# Side-chain swaps in a minibinder against TsaE

The target is the tRNA threonylcarbamoyladenosine biosynthesis protein TsaE from Bacillota.

Target sequence: MALVWRTRSAGETEEFGRLLATVLLPGDVLCLHGDLGAGKTVLARGIARGLGITGPVTSPTFTLINEYSGRLPLYHMDVYRLDGPGDMADLGYEEYFYGDGVTLVEWAGRIEEVLPSERLDIYLKGFPGEPELREILLIPRGKRYEELVKELSALARAGY

Starting minibinder sequence: MDEFEKLFAEKMENALKTGGDASKIDDSMPEERRQELMEWGGIIVKILAEYAKENGMTLEEGEEFMDEFLKNSSLVNEFRDRKNQ

Co-folded model of the target and the binder:
């Protein structure tokens, strides 16, 4: 089930991330797509907060991977600076994708060939004429992620 | 343009034209916003067409999938947080 959600502020986008965190399981991989400023890091911060992580959450553009400890380990990747999938081998990425934590990948399109075939693709779109408006498209790839989106949808409609 | 992309584009265009979702296209909105929403609709169509192909959908299954997506797009109006307003 593919769905589009709308948020009207950074706070709402962060709160959507908090709700999303409540349905995450060990081994989940979330791929964040969207232009610079579309809200990927705001959503990532919301997810981190929903996992009980209270420290600063910033894009790992220079560190490549930031690791956090919450109710689940959170591995936040930004692959913007990599030249492609070949550079991923040096990161030991399998430990993150196939491990016991949740992995968030910003700019995931740059490493498409090494992404798990089962994953949640999240597309964020901002609108210059309405600078706080975002649309969030969820594409579940695999049975686990179809169940995730279904559970998330039910919680959001119930007023969580 | 492949068969799924053509089918989905026609359905998206018709949905935006008929105004089934007040949050989509509105003739009263500024031209820049209208263009941005149309562009986003095109991006969605491409993503969904690729998804349908990856899942091995027949065109009939793809049509049902796209109709369900557009029907559920009324659910994209707002994040539920506003129900407490």
């Amino acid at each position: 089930m593919a769905l589009v959600w709308r948020t009207r502020s950074a706070g709402e986008t962060e709160e959507f991330g908090r709700l999303l965190a409540t349905v995450l399981l060990p081994g989940d991989v979330l791929c964040l797509h969207g232009d610079l400023g579309a809200g990927k890091t705001v959503l990532a911060r919301g997810i981190a907060r929903g996992l009980g992580i209270t420290g600063p959450v910033t894009s790992p553009t220079f560190t490549l991977i930031n690791e956090y400890s919450g109710r689940l380990p959170l591995y936040h990747m930004d692959v913007y600076r990599l030249d492609g999938p070949g550079d991923m081998a040096d990161l030991g990425y399998e430990e993150y994708f196939y491990g016991d934590g949740v992995t968030l990948v910003e700019w995931a399109g740059r490493i498409e060939e090494v992404l798990p075939s089962e994953r949640l693709d999240i597309y964020l779109k901002g609108f210059p004429g309405e600078p706080e408006l975002r649309e969030i498209l969820l594409i579940p790839r695999g049975k686990r992620y179809e169940e995730l989106v279904k559970e998330l949808s039910a919680l959001a409609r119930a007023g969580y | 343009m492949d068969e799924f992309e053509k089918l989905f584009a026609e359905k998206m265009e018709n949905a935006l034209k008929t105004g089934g979702d007040a949050s989509k296209i509105d003739d009263s909105m500024p031209e820049e916003r209208r263009q941005e929403l149309m562009e986003w609709g095109g991006i969605i169509v491409k993503i969904l067409a690729e998804y349908a192909k990856e899942n091995g959908m027949t065109l009939e299954e793809g049509e049902e999938f796209m109709d369900e997506f557009l029907k559920n797009s009324s659910l994209v109006n707002e994040f539920r947080d506003r129900k407490n307003q």

All structures and outcomes described here are computed, and none rests on a binding measurement.

## Lysine 24 to serine

Swapping binder lysine 24 to serine leaves predicted affinity about the same, and the starting design remains the incumbent. Neither side chain keeps a steady contact with the target from this loop position, which probably explains why losing length and positive charge matters so little.

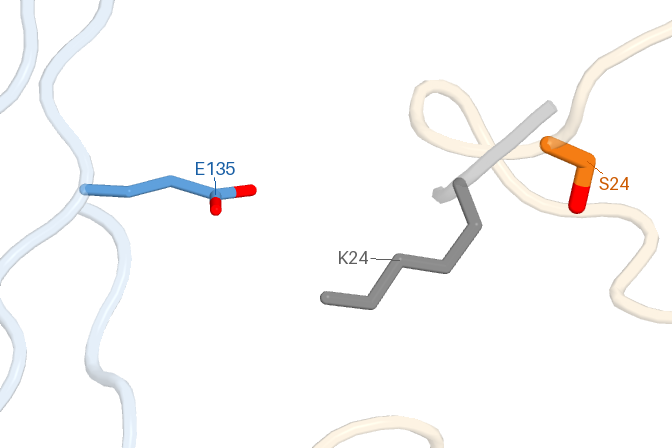
Lysine 24 to serine near target Glu135, with the old side chain in gray, the new one in orange and the target in blue. Here and below, any dashes link polar atoms that lie close in one sampled model; the text counts only contacts that most of the models share.

## Glutamate 54 to asparagine

Changing glutamate 54 to asparagine gives a far poorer predicted binder. In the incumbent, Glu54 on helix 2 forms a salt bridge with target Arg141. The variant cannot be placed reliably on the target, plausibly because a shorter, neutral amide cannot replace that charge pair.

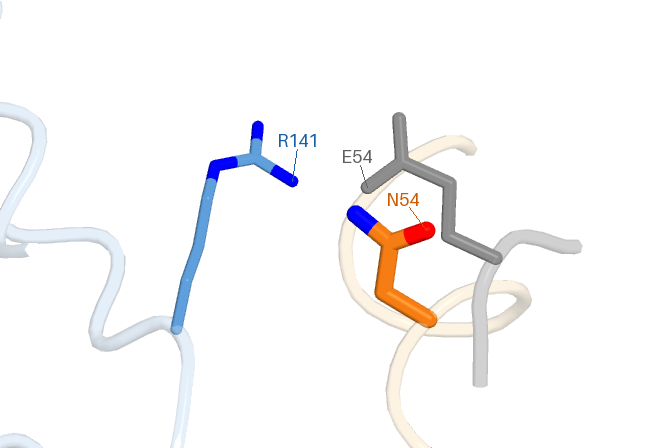
Glutamate 54 to asparagine beside target Arg141, with the variant overlaid on the earlier design's pose.

## Phenylalanine 69 to tyrosine

Predicted affinity decreases sharply on swapping phenylalanine 69 to tyrosine. Binder Phe69, on helix 3, rests against target Ala2, Val4 and Leu137, whereas the variant has no dependable binding geometry. The only addition is a hydroxyl, so this nonpolar patch may lack either room or a hydrogen-bond partner for it.

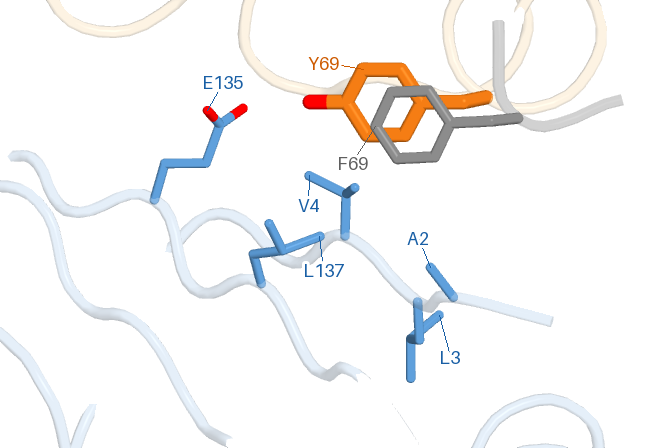
Phenylalanine 69 to tyrosine among target Ala2, Leu3, Val4, Glu135 and Leu137.

## Arginine 80 to tyrosine

The arginine 80 to tyrosine variant is predicted to bind far more tightly and becomes the incumbent. Arg80 on helix 3 has no lasting target partner, but the tyrosine ring lies against target Trp5. Nearby, binder Ser73 gains contact with target Val4, binder Val76 meets target Ala156, and binder Asp81 forms a salt bridge with target Arg8, although binder Phe79 leaves target Tyr160. Replacing a positive charge with a ring appears to seat the helix better on a surface that already bears arginines.

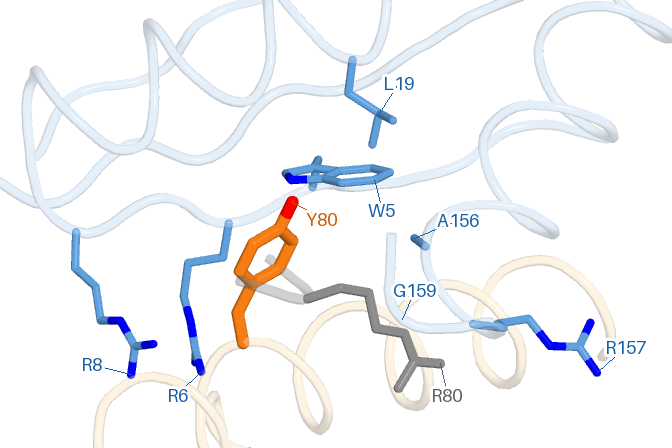
Arginine 80 to tyrosine, with target residues including Trp5, Arg6, Arg8 and Ala156.

## Aspartate 21 to tyrosine

With aspartate 21 changed to tyrosine, predicted affinity increases, and the swap is carried forward. The loop aspartate makes no persistent contact, while the longer tyrosine lies against target Val4 and Glu135 and hydrogen-bonds to the latter. Its ring and hydroxyl probably suit this mixed nonpolar and acidic site better than a carboxylate does.

Binder Ser23 also gains a hydrogen bond to target Glu135, and binder Glu36 a salt bridge to target Lys125. Binder Tyr80, however, loses its contact with target Trp5.

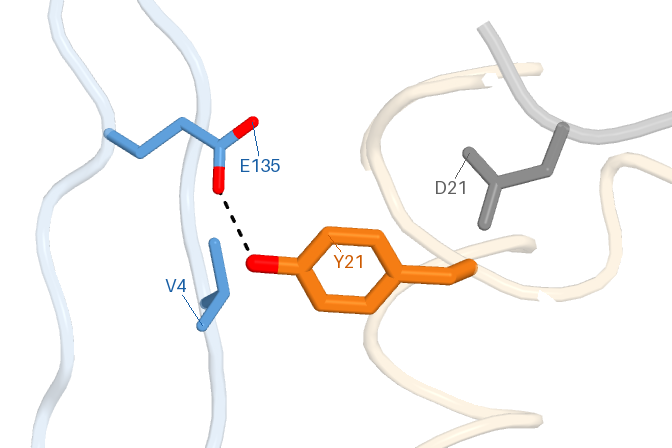
Aspartate 21 to tyrosine beside target Val4 and Glu135, with the old binder overlaid on the new pose.

## Asparagine 55 to lysine

Swapping asparagine 55 to lysine has no clear effect on predicted affinity, so the incumbent stays. Asn55 on helix 2 only grazes target Glu146, and lysine turns this into a salt bridge. The gain may be offset elsewhere: binder Tyr51 loses its hydrogen bond to the same glutamate, and binder Glu36 separates from target Lys125.

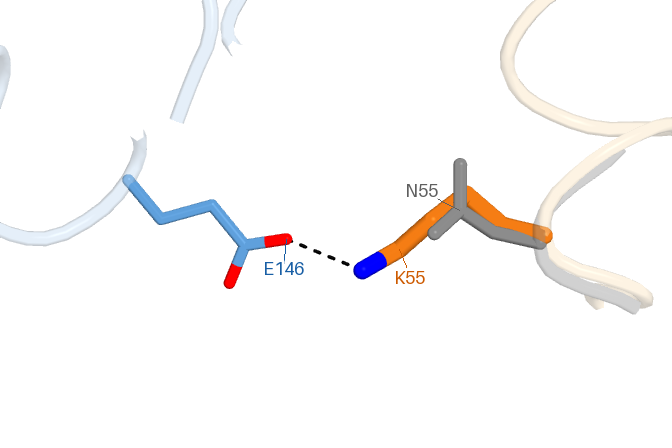
Asparagine 55 to lysine beside target Glu146.

## Serine 23 to valine

The serine 23 to valine variant is expected to be a weaker binder and is set aside. The loop serine hydrogen-bonds to target Glu135, whereas valine has no hydroxyl and merely brushes target Arg6 and Glu135. Loss of that bond is a likely cause, although binder Glu36 also loses its contacts with target Lys125 and Phe127.

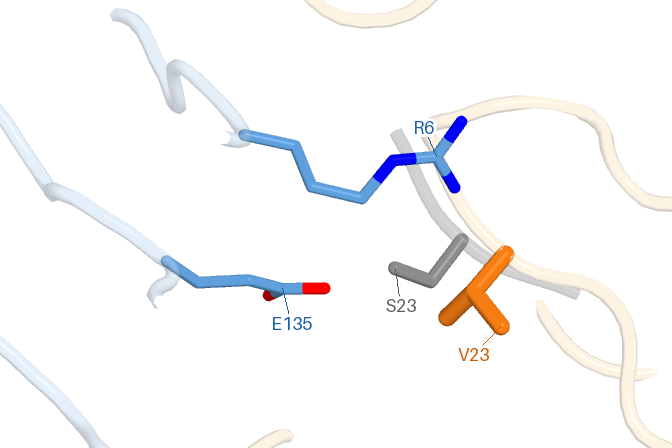
Serine 23 to valine near target Arg6 and Glu135.

## Leucine 37 to lysine

Changing leucine 37 to lysine yields a variant predicted to bind far more weakly. Leu37 on helix 2 sits against target Phe127, and with lysine there the modelled complex becomes uncertain. A charged group is costly to withdraw from water, which may make it a poor substitute in this hydrophobic contact.

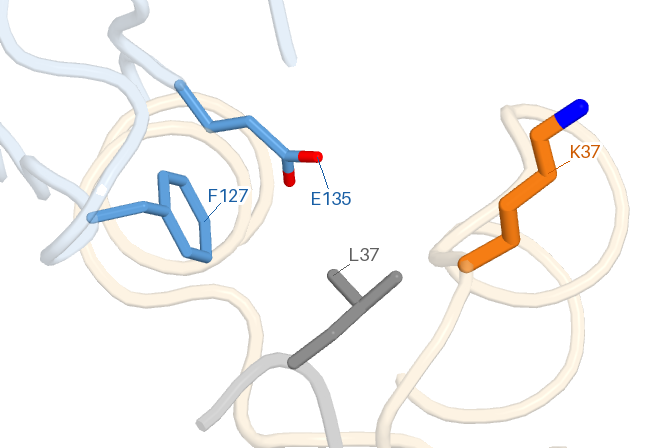
Leucine 37 to lysine near target Phe127 and Glu135, with the variant overlaid on the earlier design's pose.

## Leucine 37 to phenylalanine, asparagine 55 to lysine and tyrosine 80 to isoleucine

Together, leucine 37 to phenylalanine, asparagine 55 to lysine and tyrosine 80 to isoleucine give a better predicted binder, and all three pass into the new incumbent. Binder Phe37 keeps leucine's contact with target Phe127 and also reaches target Leu133. Binder Lys55 again pairs with target Glu146. Binder Ile80 rests against target Trp5, whereas the tyrosine it replaces lies against target Glu12.

Elsewhere, binder Glu36 trades its salt bridge with target Lys125 for a hydrogen bond to the backbone of target Gly129, and binder Lys83 meets target Tyr160. Binder Tyr51 again loses its bond to target Glu146. Since Lys55 alone makes little difference, better hydrophobic packing at positions 37 and 80 is a reasonable inference, but no single swap can be credited.

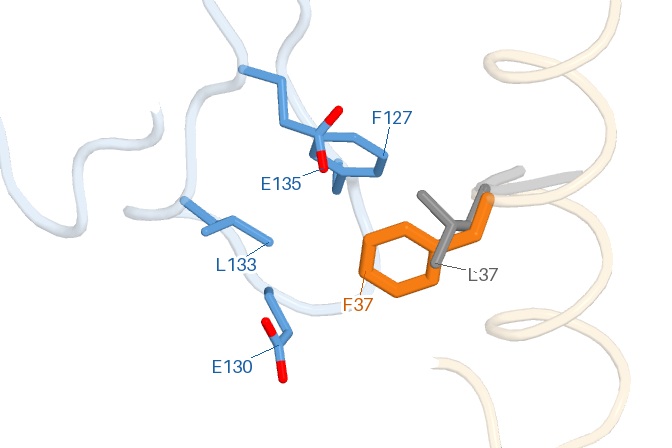
Leucine 37 to phenylalanine among target Phe127, Glu130, Leu133 and Glu135.

## Tyrosine 21 to alanine

Predicted affinity decreases greatly when tyrosine 21 is cut back to alanine. The incumbent's ring touches target Val4 and Glu135 and donates a hydrogen bond to the glutamate through its hydroxyl. A methyl group offers neither that reach nor that bond, which probably explains why the variant finds no reliable placement.

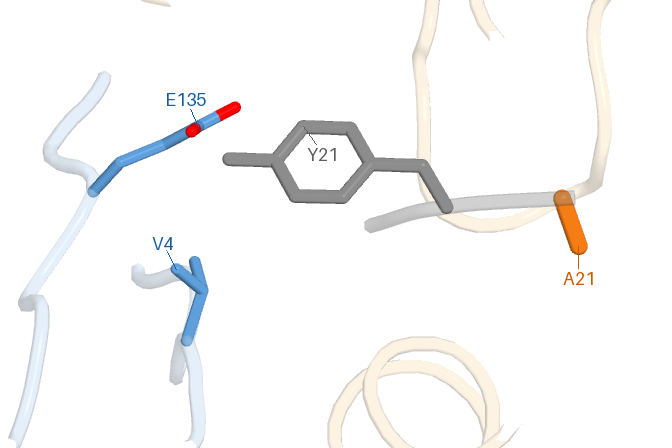
Tyrosine 21 to alanine beside target Val4 and Glu135, with the variant overlaid on the earlier design's pose.

## Tyrosine 21 to phenylalanine, tryptophan 40 to phenylalanine and phenylalanine 65 to asparagine

A variant combining tyrosine 21 to phenylalanine, tryptophan 40 to phenylalanine and phenylalanine 65 to asparagine is expected to be a far weaker binder. Binder Tyr21 and Trp40 both hydrogen-bond to target Glu135, which a phenylalanine side chain cannot do. On helix 3, a polar amide replaces the ring that covers target Ala2. The resulting complex is too uncertain to interpret, and this variant cannot separate the effects of the swaps.

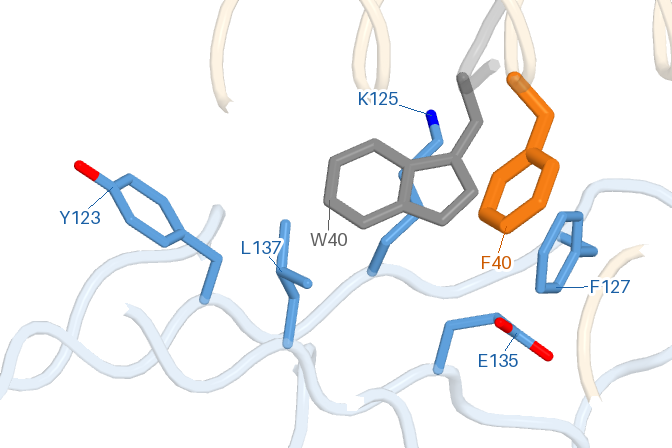
Tryptophan 40 to phenylalanine among target Tyr123, Lys125, Phe127, Glu135 and Leu137.

## Asparagine 77 to glutamine

Lengthening asparagine 77 to glutamine produces a poorer predicted binder. From helix 3, Asn77 hydrogen-bonds to the backbone of target Val4 and Arg6. Glutamine still touches that arginine but loses the backbone bonds, and the salt bridge from binder Asp81 to target Arg6 also disappears. Because a strand backbone has little freedom to adjust, the extra methylene probably puts the amide out of register.

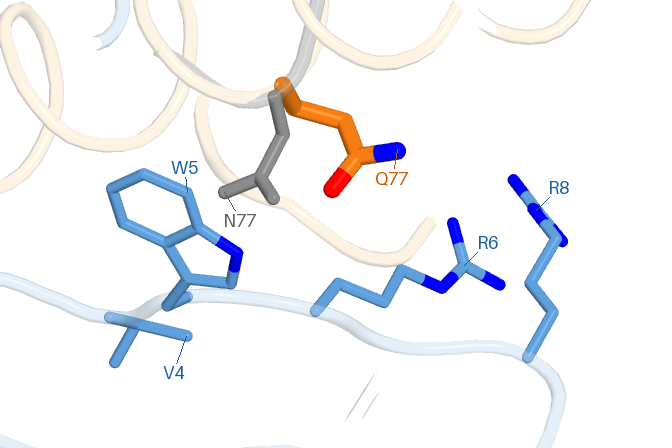
Asparagine 77 to glutamine alongside target Val4, Trp5, Arg6 and Arg8.

## Glutamate 36 to isoleucine

The swap of glutamate 36 to isoleucine brings a large decrease in predicted affinity. Glu36 on helix 2 lies against target Pro128 and hydrogen-bonds to the backbone of target Gly129. Isoleucine's side chain cannot accept that bond, and its branching is less favorable in a helix. Either factor could underlie the variant's poorly defined position on the target.

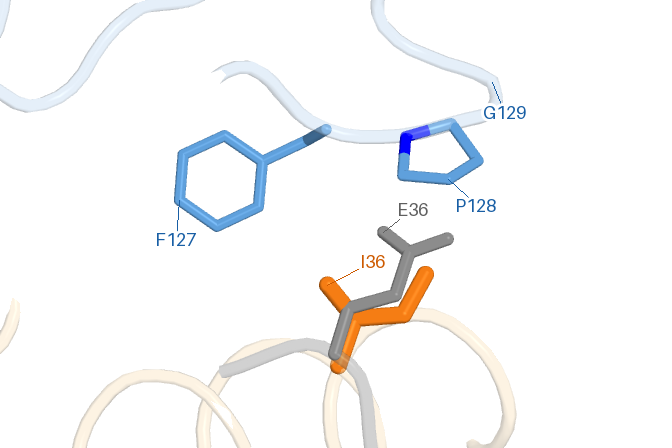
Glutamate 36 to isoleucine near target Phe127, Pro128 and Gly129.

## Tryptophan 40 to phenylalanine

On its own, tryptophan 40 to phenylalanine makes a far poorer predicted binder. The indole on helix 2 spans target Lys125, Phe127, Glu135 and Leu137 and hydrogen-bonds to the glutamate. With phenylalanine no trustworthy complex emerges, perhaps owing to the smaller ring, the missing donor or both. This swap could suffice to explain the earlier combined loss, leaving the effects of binder Phe21 and Asn65 unresolved.

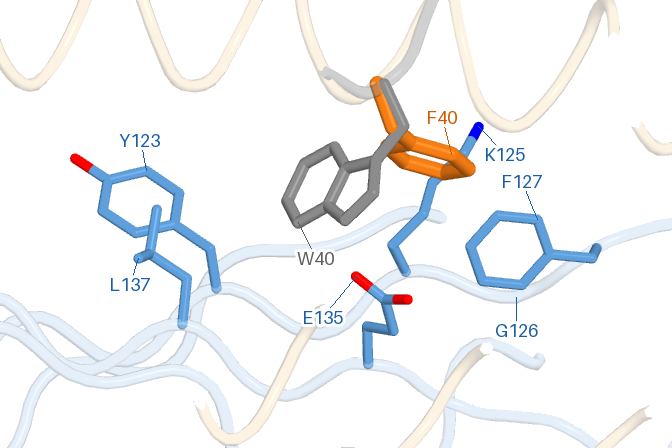
Tryptophan 40 to phenylalanine near target Lys125, Phe127, Glu135 and Leu137, with the variant overlaid on the earlier design's pose.

## Alanine 22 to glycine

The alanine 22 to glycine variant is predicted to bind more weakly. Both loop residues hydrogen-bond through their backbone to target Arg6, but only alanine contacts target Val4. Losing the methyl group, and perhaps loosening the loop, seems to outweigh a new contact between binder Leu75 and target Arg157.

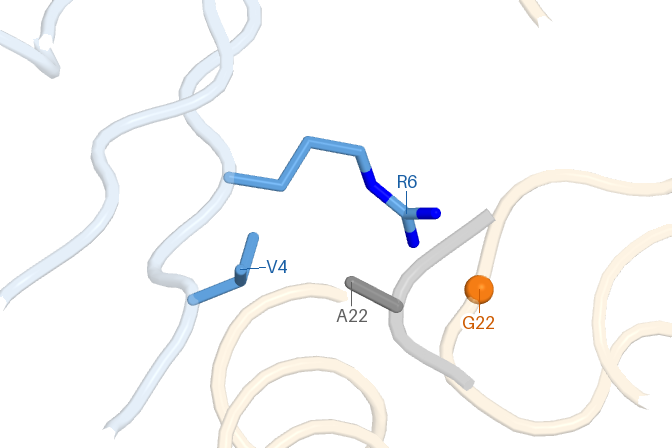
Alanine 22 to glycine beside target Val4 and Arg6.

## Serine 23 to asparagine

Predicted affinity is essentially unchanged by serine 23 to asparagine, and the incumbent keeps its serine. Asparagine preserves the hydrogen bond to target Glu135. Taken with the valine variant, this suggests that a donor matters more here than exact size.

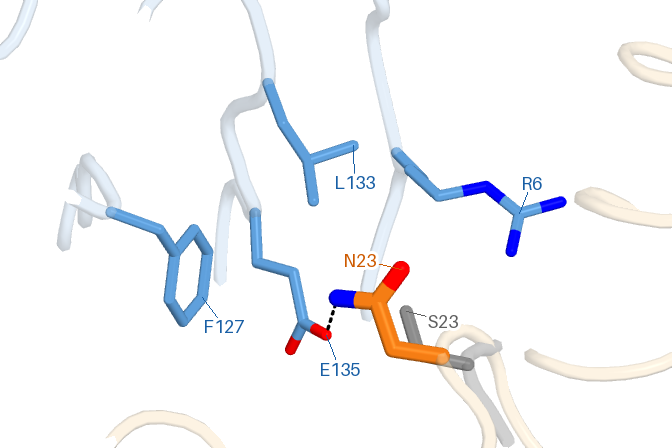
Serine 23 to asparagine among target Arg6, Phe127, Leu133 and Glu135.

## The resulting design and what the predictions favor

The best design overall carries aspartate 21 to tyrosine, leucine 37 to phenylalanine, asparagine 55 to lysine and arginine 80 to isoleucine, the last by way of tyrosine. It is predicted to bind far more tightly than the starting design, and its interface is modelled with confidence.

Final sequence: MDEFEKLFAEKMENALKTGGYASKIDDSMPEERRQEFMEWGGIIVKILAEYAKEKGMTLEEGEEFMDEFLKNSSLVNEFIDRKNQ

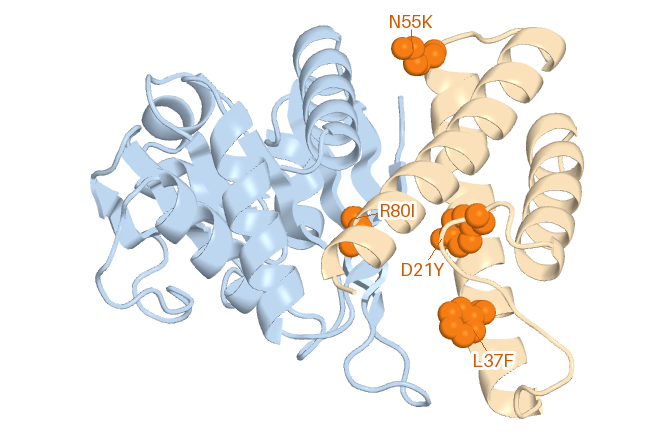
The whole final complex, with the target in pale blue, the binder in pale orange and side chains that differ from the start as orange spheres.

In the binder's loop, the predictions favor hydrogen-bond donors facing target Glu135: tyrosine at position 21, and serine or asparagine at 23. The tyrosine ring and an alanine at 22 also cover target Val4.

Along helix 2, they favor tryptophan at 40, which combines broad packing with another bond to target Glu135, and a hydrophobic residue at 37 against target Phe127. Glutamate suits position 36, by the target's Gly129 backbone, and position 54, opposite target Arg141. Binder Ile47 and Tyr51 contact target Ile139, but no variant tests them.

Along helix 3, they favor phenylalanine at 69 on the nonpolar patch, asparagine at 77 against the target's strand backbone, and a bulky uncharged residue at 80 near target Trp5.

The predictions argue against adding charge at binder position 37 or a hydroxyl at 69, shrinking residues 21, 22 or 40, lengthening residue 77, and removing the polar interactions at 23, 36 or 54. Positions 24 and 55 appear more tolerant.